# Editing an antibody Fv against a DUF2846 protein

The target was a DUF2846 domain-containing protein from Alphaproteobacteria, possibly just one domain of it. Its binding site spanned strands and adjoining loops, mixing charged side chains with hydrophobic ones.

Target sequence: MKKISKYFTFLILLLLTACGGGFSGQYRAMQGAVVMDFKPDGRVSQSMIGSRLAEFDYEKKGDEIKIFVAPGIAQVYKLQSDDVLIGPGGVTLVKKR

Starting Fv: VH: EVQLQQSGAELVRPGALVKLSCKASGFTFTSSTMHWVKQRPEQGLEWIGRINPKEGYTIYDPKFQGKASITADTSSNTAYLQLSSLTSEDTAVYYCAREAYGYGSKFFDYWGQGTSVTVSS VL: DIQMTQSPASLSVSVGETVTITCRASENLYNKLAWYQQKQGKSPQLLVYAASNLADGVPSRFSGSGSGTQYSLKINSLQSEDFGNYYCQHLGLGGPPTFGGGTKLEIK

Folding the sequences together gives this model.
């Protein structure tokens, strides 16, 4: 059943690239007390006061980012712009340039 | 090409400690999460844990907390699995595997050949 | 933990037949599911990732499908080299990844 053409495969790859394949960036809040370092391998490192480093899985679909902080538990974030990430409770994180 | 070369078979006594190695080549070791998987004879696959080799960050299945210790040496591109207080339940083949990412999903695209550990009283 | 139930546990079929192996999860996997083949005495090898994407070098007679909590691996026109064990796996959902219990595919 080889019905998928080169063009269909190419389109799938383009969608992945357009949808955030390779997404990365460091977003900070509370004067740097909260730092989230998103990596292109689908992992995010979180630094907080009293916590040196934690690493979570994340998934980006459009402007929505889900961070899986525990089994069956995800925190939902929204990219308001390339530079602004809005977290639970309206917490605003700004991208480090 | 990508290769994961594991250390040779181990025959050990109960209560002993063993350290298994997984030498990586053909890719940037510090850019890929490495996993360890246990397979008991004629049984399925059990995930043990993973390591981010660049940062040294590890996560284990709770069943292996206190049993397994995963480390990595970036100067030799080698991941290690240490198993302590060995019992007959630890008799298994142990695999290392490289994590890959694509289409929003993570998976193991390359596996080592496996290391057989036999715990004999 | 996400429970993974794989069925059937074993299957005896002839070359040329079509086989379907299923994997049911206790919760939504969001297509974060992979399939592996393990031939006797060998390490597992990736067949399918992200529910439906064939790994490089995997013959087109293999296909993955499904969504939510139910996923399938289909092998059309079974070949002699396809006999062995098959495992589904989830990864990237915040907890320990788990494997299905496996399906042993035997020649009839």
């Amino acid at each position: 059943m080889k019905k998928i053409s080169k063009y269909f495969t190419f389109l799938i790859l383009l969608l992945l690239t357009a949808c955030g394949g390779g997404f990365s960036g460091q977003y900070r809040a509370m004067q740097g007390a909260v730092v989230m370092d998103f990596k292109p391998d689908g992992r995010v490192s979180q630094s907080m006061i009293g916590s040196r480093l934690a690493e979570f899985d994340y998934e980006k679909k459009g402007d929505e980012i889900k961070i899986f902080v525990a089994p069956g538990i995800a925190q939902v974030y929204k990219l308001q712009s390339d530079d602004v990430l809005i977290g639970p409770g309206g917490v605003t994180l700004v991208k480090k340039r | 090409e990508v290769q994961l070369q594991q250390s040779g078979a181990e025959l050990v006594r109960p209560g002993a400690l063993v350290k298994l190695s997984c030498k990586a080549s053909g890719f940037t070791f510090t850019s890929s999460t490495m996993h360890w998987v246990k397979q008991r004879p004629e049984q399925g696959l059990e995930w043990i844990g993973r390591i981010n080799p660049k940062e040294g960050y590890t996560i284990y299945d709770p069943k292996f907390q206190g049993k397994a210790s995963i480390t990595a040496d970036t100067s030799s591109n080698t991941a290690y699995l240490q198993l302590s207080s060995l019992t007959s339940e630890d008799t298994a083949v142990y695999y290392c595997a490289r994590e890959a990412y694509g289409y929003g999903s993570k998976f193991f695209d390359y596996w080592g050949q496996g290391t057989s550990v036999t715990v004999s009283s | 933990d996400i429970q993974m139930t794989q069925s059937p546990a074993s299957l005896s079929v002839s070359v040329g037949e079509t086989v379907t192996i299923t994997c049911r999860a206790s919760e939504n996997l969001y297509n974060k599911l992979a399939w592996y083949q393990q031939k006797q005495g060998k390490s597992p090898q990736l067949l399918v990732y992200a529910a439906s994407n064939l790994a490089d070098g995997v013959p087109s007679r293999f296909s993955g499908s499904g969504s939510g909590t139910q996923y399938s691996l289909k092998i059309n026109s079974l070949q002699s080299e396809d006999f062995g064990n098959y495992y589904c796996q989830h990864l990237g959902l915040g907890g320990p990844p788990t494997f299905g219990g496996g399906t042993k595919l035997e020649i009839k």

Binder residues carry the prefix VH or VL, and all others belong to the target. Numbering runs sequentially along each chain, without an antibody numbering scheme. All structures and outcomes were computed, and none was confirmed by experiment.

## 1. VH R50W, Y101N and Y103I

Predicted affinity fell sharply relative to the starting design. VH R50 in CDR-H2 had formed a salt bridge with target E55, while in CDR-H3, VH Y101 had packed against P40, D41 and G42, and VH Y103 against L16. The mutant could not be placed reliably, so its new contacts were unknown.

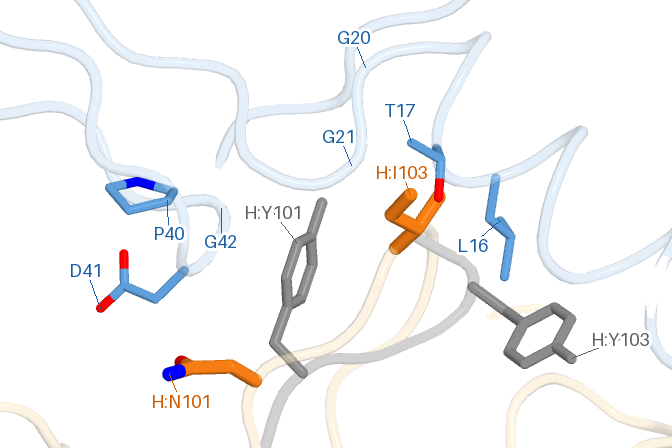
VH Y103I and Y101N overlaid on the earlier pose near L16, P40, D41 and G42, with old side chains gray, new ones orange and target residues blue. Dashes in these pictures mark polar contacts in a single prediction; some don't hold up in repeat predictions, and the text doesn't count them.

## 2. VH N52H, VL Y30W and VL G94M

Introduced into the starting design, these edits produced a large predicted loss in binding. VH N52 had hydrogen-bonded to target E55, while VL Y30 and VL G94 had only grazed the target. All three side chains grew, so crowding was possible, but no dependable pose emerged.

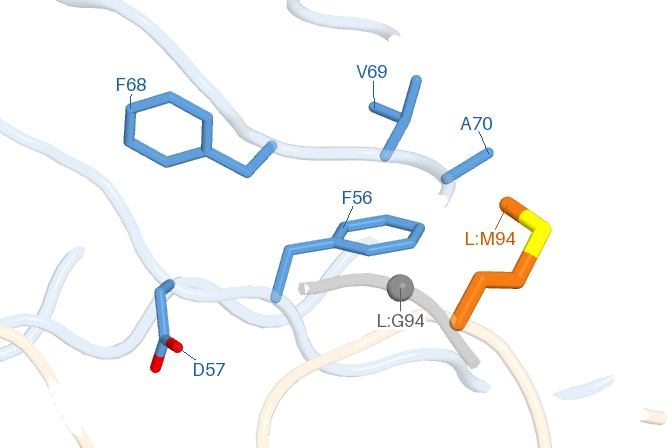
VL G94M beside target D57, F68 and A70.

## 3. VH R50K, N52L and Y57S

This trio gave much looser modelled binding than the start, with no trustworthy pose. All three CDR-H2 residues had touched target E55. Lysine kept the charge but had less reach, leucine could not form a side-chain hydrogen bond, and serine lacked the ring that had covered A54 and E55.

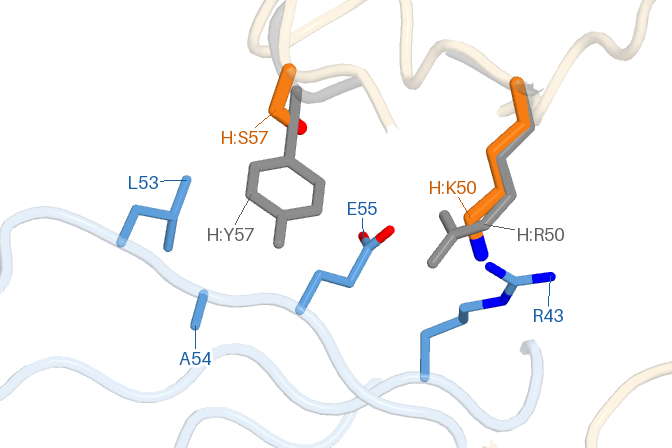
VH R50K and Y57S overlaid on the earlier pose near R43, A54 and E55.

## 4. VH G102S, Y103S and F107Y

Computed binding improved over the start. VH Y103S gave up packing against L16, and none of the three new CDR-H3 residues touched the target consistently. The contacts did not explain the gain, though a change in loop shape might. All three edits were carried forward in the best design so far.

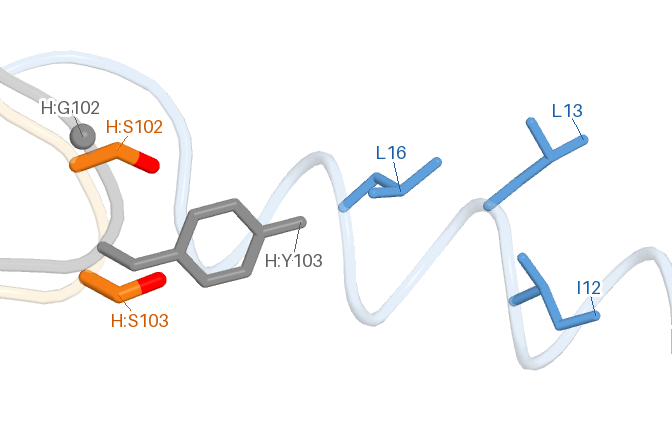
VH Y103S and G102S with target I12, L13 and L16.

## 5. VH T33N, VH R50I and VL Y30R

This mutant's predicted hold was far weaker than that of the best design so far, and its pose was uncertain. VH T33 in CDR-H1 had hydrogen-bonded to R43, and VL Y30 in CDR-L1 had by now settled against F68. Both were replaced, and isoleucine could not reproduce the VH R50 salt bridge.

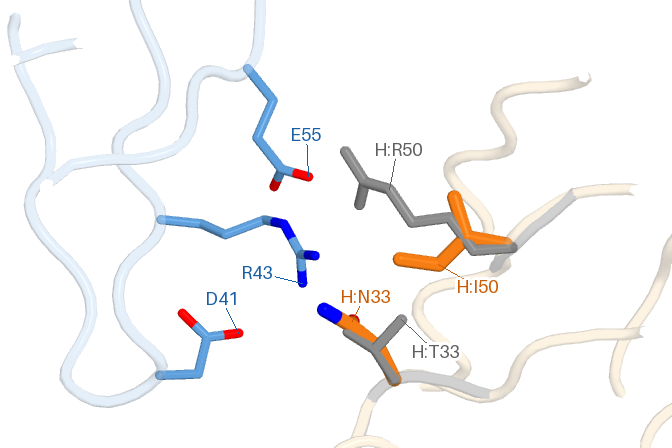
VH R50I and T33N overlaid on the earlier pose near D41, R43 and E55.

## 6. VH T33D and Y57R

Modelled affinity dropped steeply from the best design so far. VH D33 turned the hydrogen bond with R43 into a salt bridge, but sat near the acidic D41. VH R57 traded packing on target E55 for contact with the positive R52. Repulsion at either position may have outweighed the new bridge.

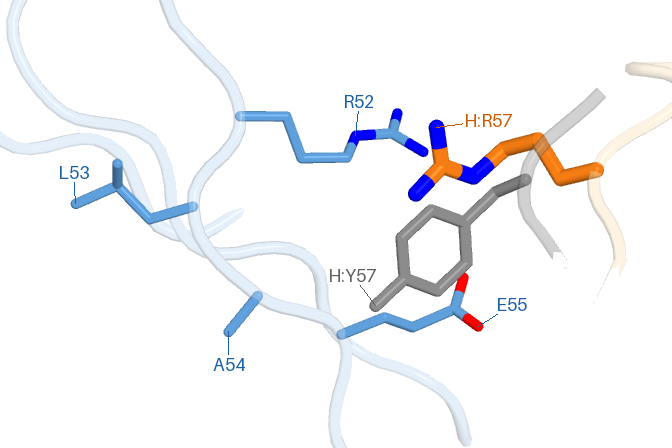
VH Y57R beside target R52, L53, A54 and E55.

## 7. VH E99V, VH Y101F and VL L91M

Added to the best design so far, these edits caused a large computed loss in binding and left the pose unresolved. Valine removed the charge through which VH E99 had paired with R43, a plausible cost. Phenylalanine kept the VH Y101 ring without its hydroxyl, and VL L91 had merely brushed R43.

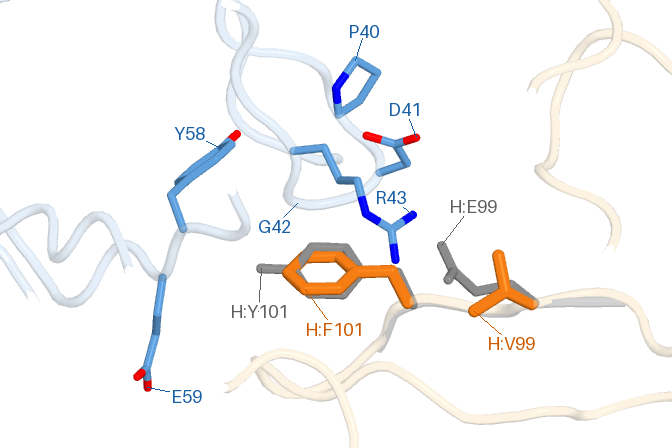
VH Y101F and E99V overlaid on the earlier pose near D41, G42 and R43.

## 8. VH R50P, E55V and Y101M

Compared with the best design so far, this combination was predicted to bind far more loosely, without a credible pose. It removed the charges linking VH R50 to target E55 and VH E55 to K39, along with the VH Y101 ring. Proline may also have strained the backbone.

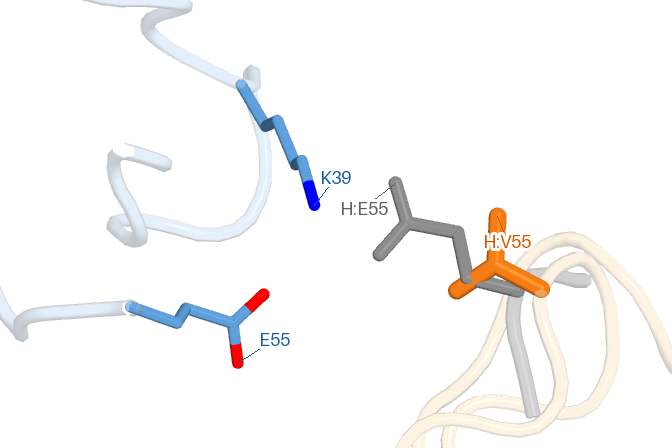
VH E55V overlaid on the earlier pose near target K39 and E55.

## 9. VH R50D, VL Y30I and VL K32N

Predicted binding deteriorated badly versus the best design so far, and no convincing pose was found. Aspartate reversed the charge facing target E55, while asparagine could not sustain the salt bridge from VL K32 to E59. Both VL residues had also rested against F68.

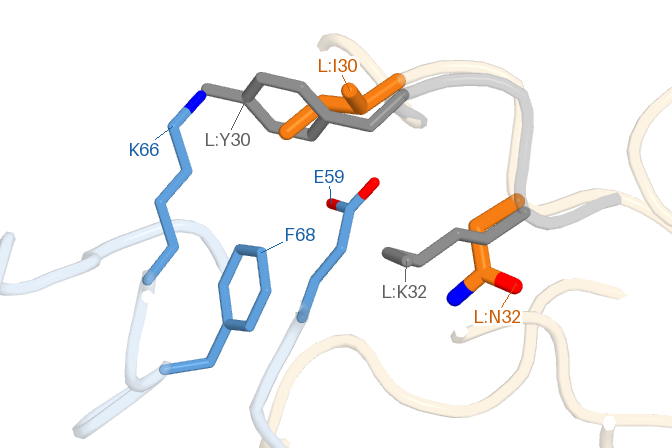
VL Y30I and K32N overlaid on the earlier pose near E59, K66 and F68.

## 10. VH Y57Q and VL G94A

The mutant's modelled grip was much weaker than that of the best design so far, and its placement was unclear. Glutamine replaced the ring lying on target E55. VL G94 in CDR-L3 had skimmed D57, F68, A70 and P71, where even a methyl group might alter the loop's fit.

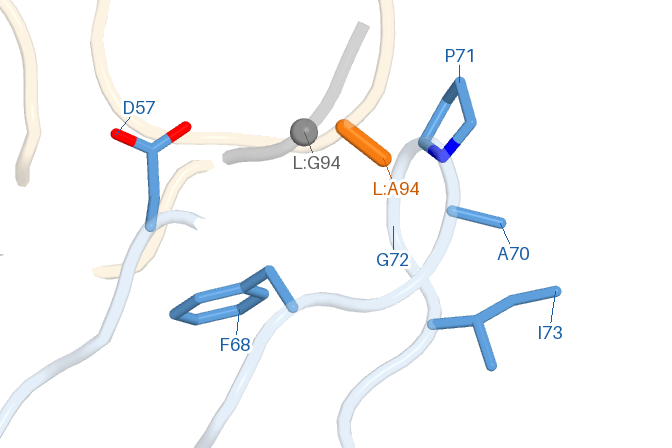
VL G94A overlaid on the earlier pose near D57, F68, A70 and P71.

## 11. VH T33V, VL G92Y and VL G95Y

Computed affinity decreased greatly against the best design so far, with no reliable pose. Valine matched threonine's shape but lacked the hydroxyl for bonding to R43. Large rings also replaced two flexible CDR-L3 glycines that had lightly touched D57, F68 and P71.

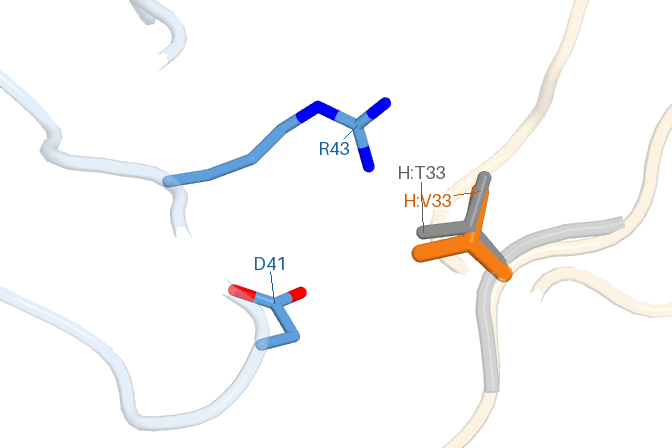
VH T33V overlaid on the earlier pose near D41 and R43.

## 12. VH K106R and VL L93R

Introduced into the best design so far, this pair produced a predicted gain in binding. VH R106 in CDR-H3 kept lysine's salt bridge with D57 and hydrogen bond to the G42 backbone, and also reached the D41 backbone, as suits arginine's broader set of donors. VL R93, like leucine, packed against F68 and bonded backbone to backbone with G72.

Elsewhere, VH N52 regained its hydrogen bond to target E55 and VH E55 formed one with S45, despite nearing the acidic D37. VL Y30 and VL K32 stopped packing on F68. Neither edit was tested alone, and both were carried forward.

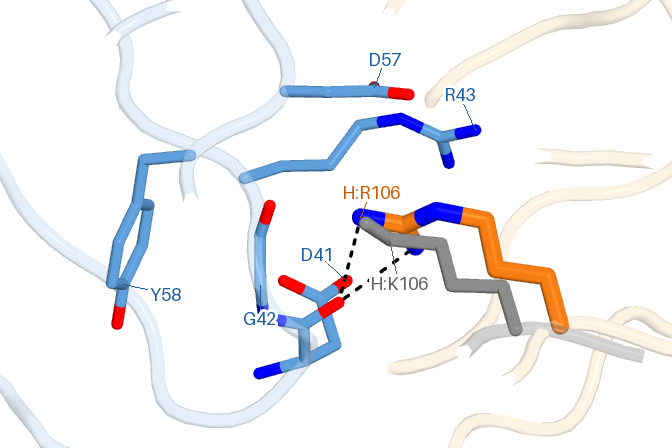
VH K106R among target D41, G42, R43 and D57.

## 13. VH R50D, Y101F and R106L

These edits gave far looser computed binding than the new best design so far, and no settled pose. Leucine could supply neither the D57 salt bridge nor the hydrogen bonds of VH R106. The charge facing target E55 was again reversed, and VH Y101 lost its hydroxyl.

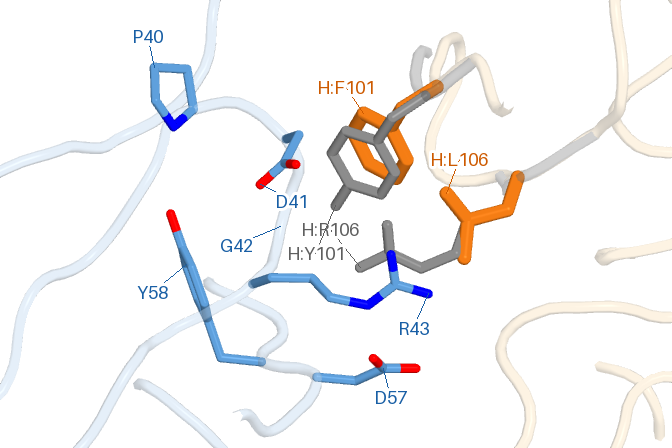
VH R106L and Y101F overlaid on the earlier pose near D41, G42, R43 and D57.

## 14. VH Y101I and VL G94D

Modelled binding declined steeply from the best design so far, leaving the pose in doubt. Branched isoleucine replaced the flat ring on D41 and G42. The backbone of VL G94 had been hydrogen-bonding to D57, so aspartate may have brought an unwelcome negative charge close to it.

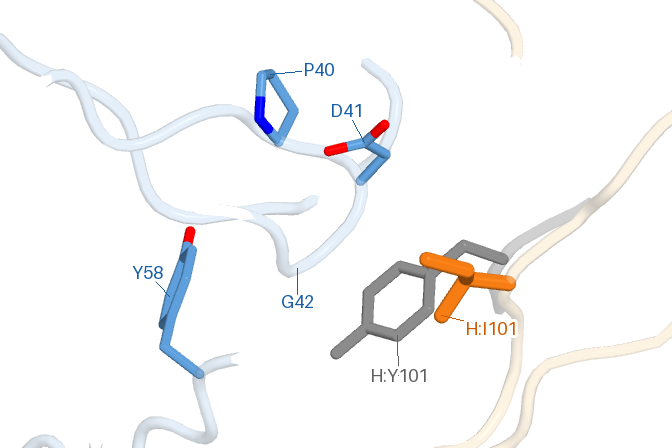
VH Y101I overlaid on the earlier pose near P40, D41 and G42.

## 15. VH Y57W, VL R93T and VL G95Y

This mutant's predicted hold was weaker than that of the best design so far. VH W57 extended the packing on L53, A54 and E55 to R52, and VL Y95 hydrogen-bonded to R43. However, the pose shifted: VL T93 only grazed F68 and G72, and VH N52 lost its bond to target E55. The new contacts apparently did not compensate.

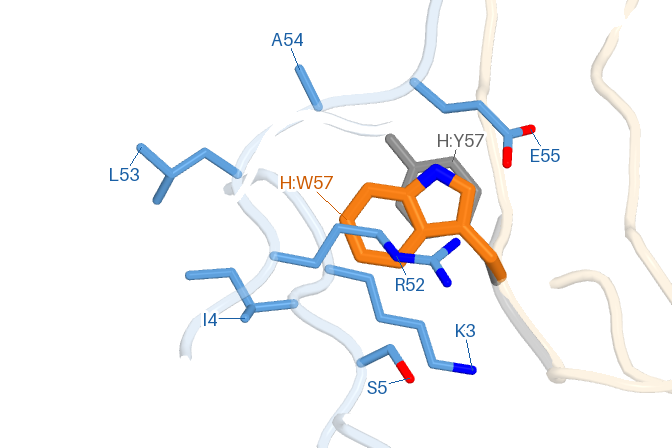
VH Y57W near R52, L53, A54 and E55, with the old binder laid onto the new pose.

## 16. VH T33W and N52Y

Predicted affinity decreased relative to the best design so far. Both residues exchanged hydrogen bonds for packing, VH W33 against R43 and target E55, and VH Y52 against K39. The VH R50 salt bridge and the bond from VH E55 to S45 also disappeared, suggesting that bulky rings disturbed the polar network.

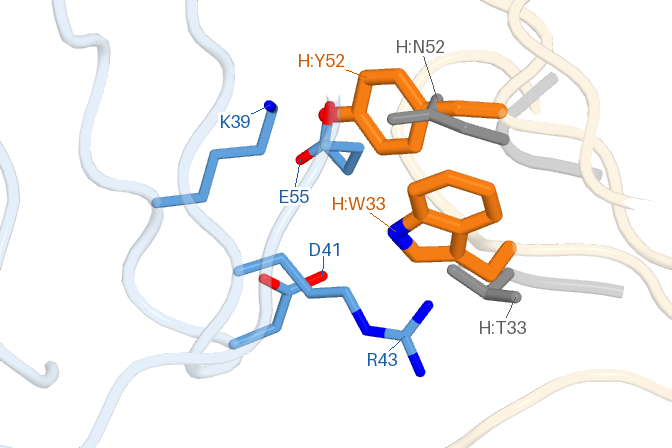
VH T33W and N52Y beside target K39, R43 and E55.

## 17. VH R50N, VH E55L and VL G95D

In the best design so far, these edits brought a large modelled loss in binding, with no dependable pose. Neutral replacements could not keep the CDR-H2 salt bridges to target E55 and K39, nor could leucine hydrogen-bond to S45. VL G95 had only brushed P71.

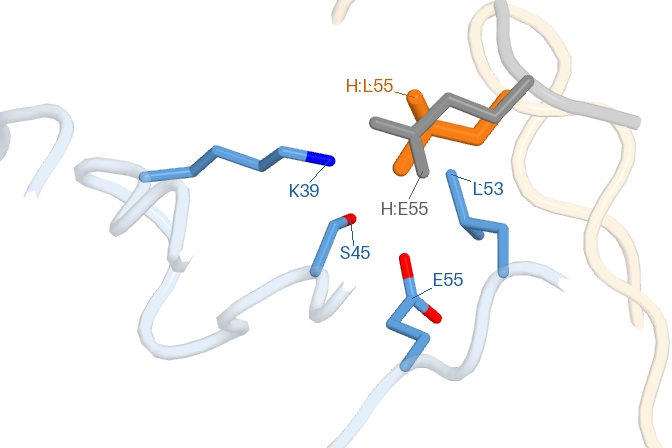
VH E55L overlaid on the earlier pose near target K39, S45, L53 and E55.

## 18. VL R93N and G94D

This pair gave looser predicted binding than the best design so far. VL N93 packed against D57, E59 and F68 and hydrogen-bonded to E59, but lost the backbone link to G72. VL D94 bonded to the G72 backbone instead of D57. The more negative loop may have suited this acidic patch less well.

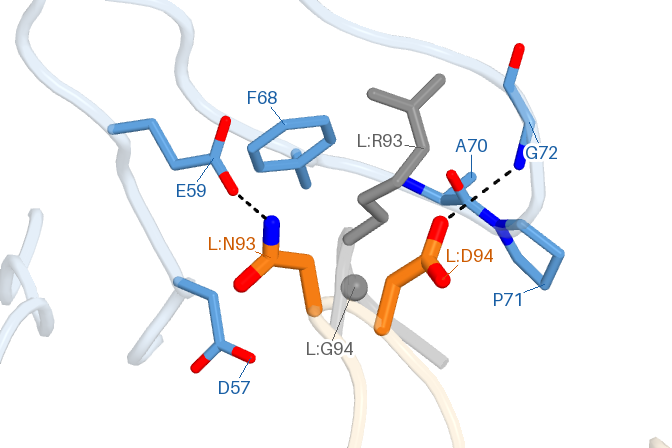
VL R93N and G94D among target D57, E59, F68 and G72.

## What the predictions favored

The best design overall was mutant 12, carrying VH G102S, Y103S, K106R and F107Y with VL L93R. It was predicted to bind far better than the start, with moderate confidence in its interface.

Final Fv: VH: EVQLQQSGAELVRPGALVKLSCKASGFTFTSSTMHWVKQRPEQGLEWIGRINPKEGYTIYDPKFQGKASITADTSSNTAYLQLSSLTSEDTAVYYCAREAYSSGSRYFDYWGQGTSVTVSS VL: DIQMTQSPASLSVSVGETVTITCRASENLYNKLAWYQQKQGKSPQLLVYAASNLADGVPSRFSGSGSGTQYSLKINSLQSEDFGNYYCQHLGRGGPPTFGGGTKLEIK

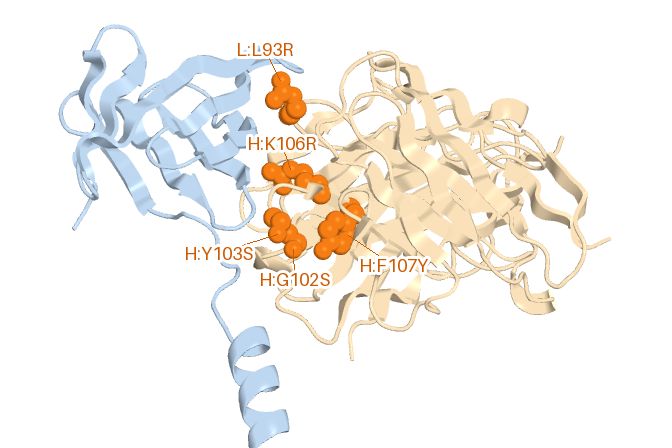
The final complex, with the target pale blue, the binder pale orange and changed side chains as orange spheres.

The predictions favored complementary charges: VH R50 for target E55, VH E55 for K39, VH E99 for R43, VH R106 for D57 and VL K32 for E59. Small polar side chains at VH T33 and VH N52 added hydrogen bonds to R43 and target E55.

Around that network, they favored tyrosines at VH Y57, covering L53 to E55, and VH Y101, covering D41 and G42. CDR-L3 did best with a long side chain at VL R93 against F68 and glycine at VL G94 beside D57. Packing on L16 appeared dispensable.

The predictions argued against removing salt bridges, putting bulky rings in place of the small polar residues, replacing the CDR-L3 glycines, or adding like charges near D41, R52 or D57. Because every mutant combined edits, these preferences remained inferences about individual positions.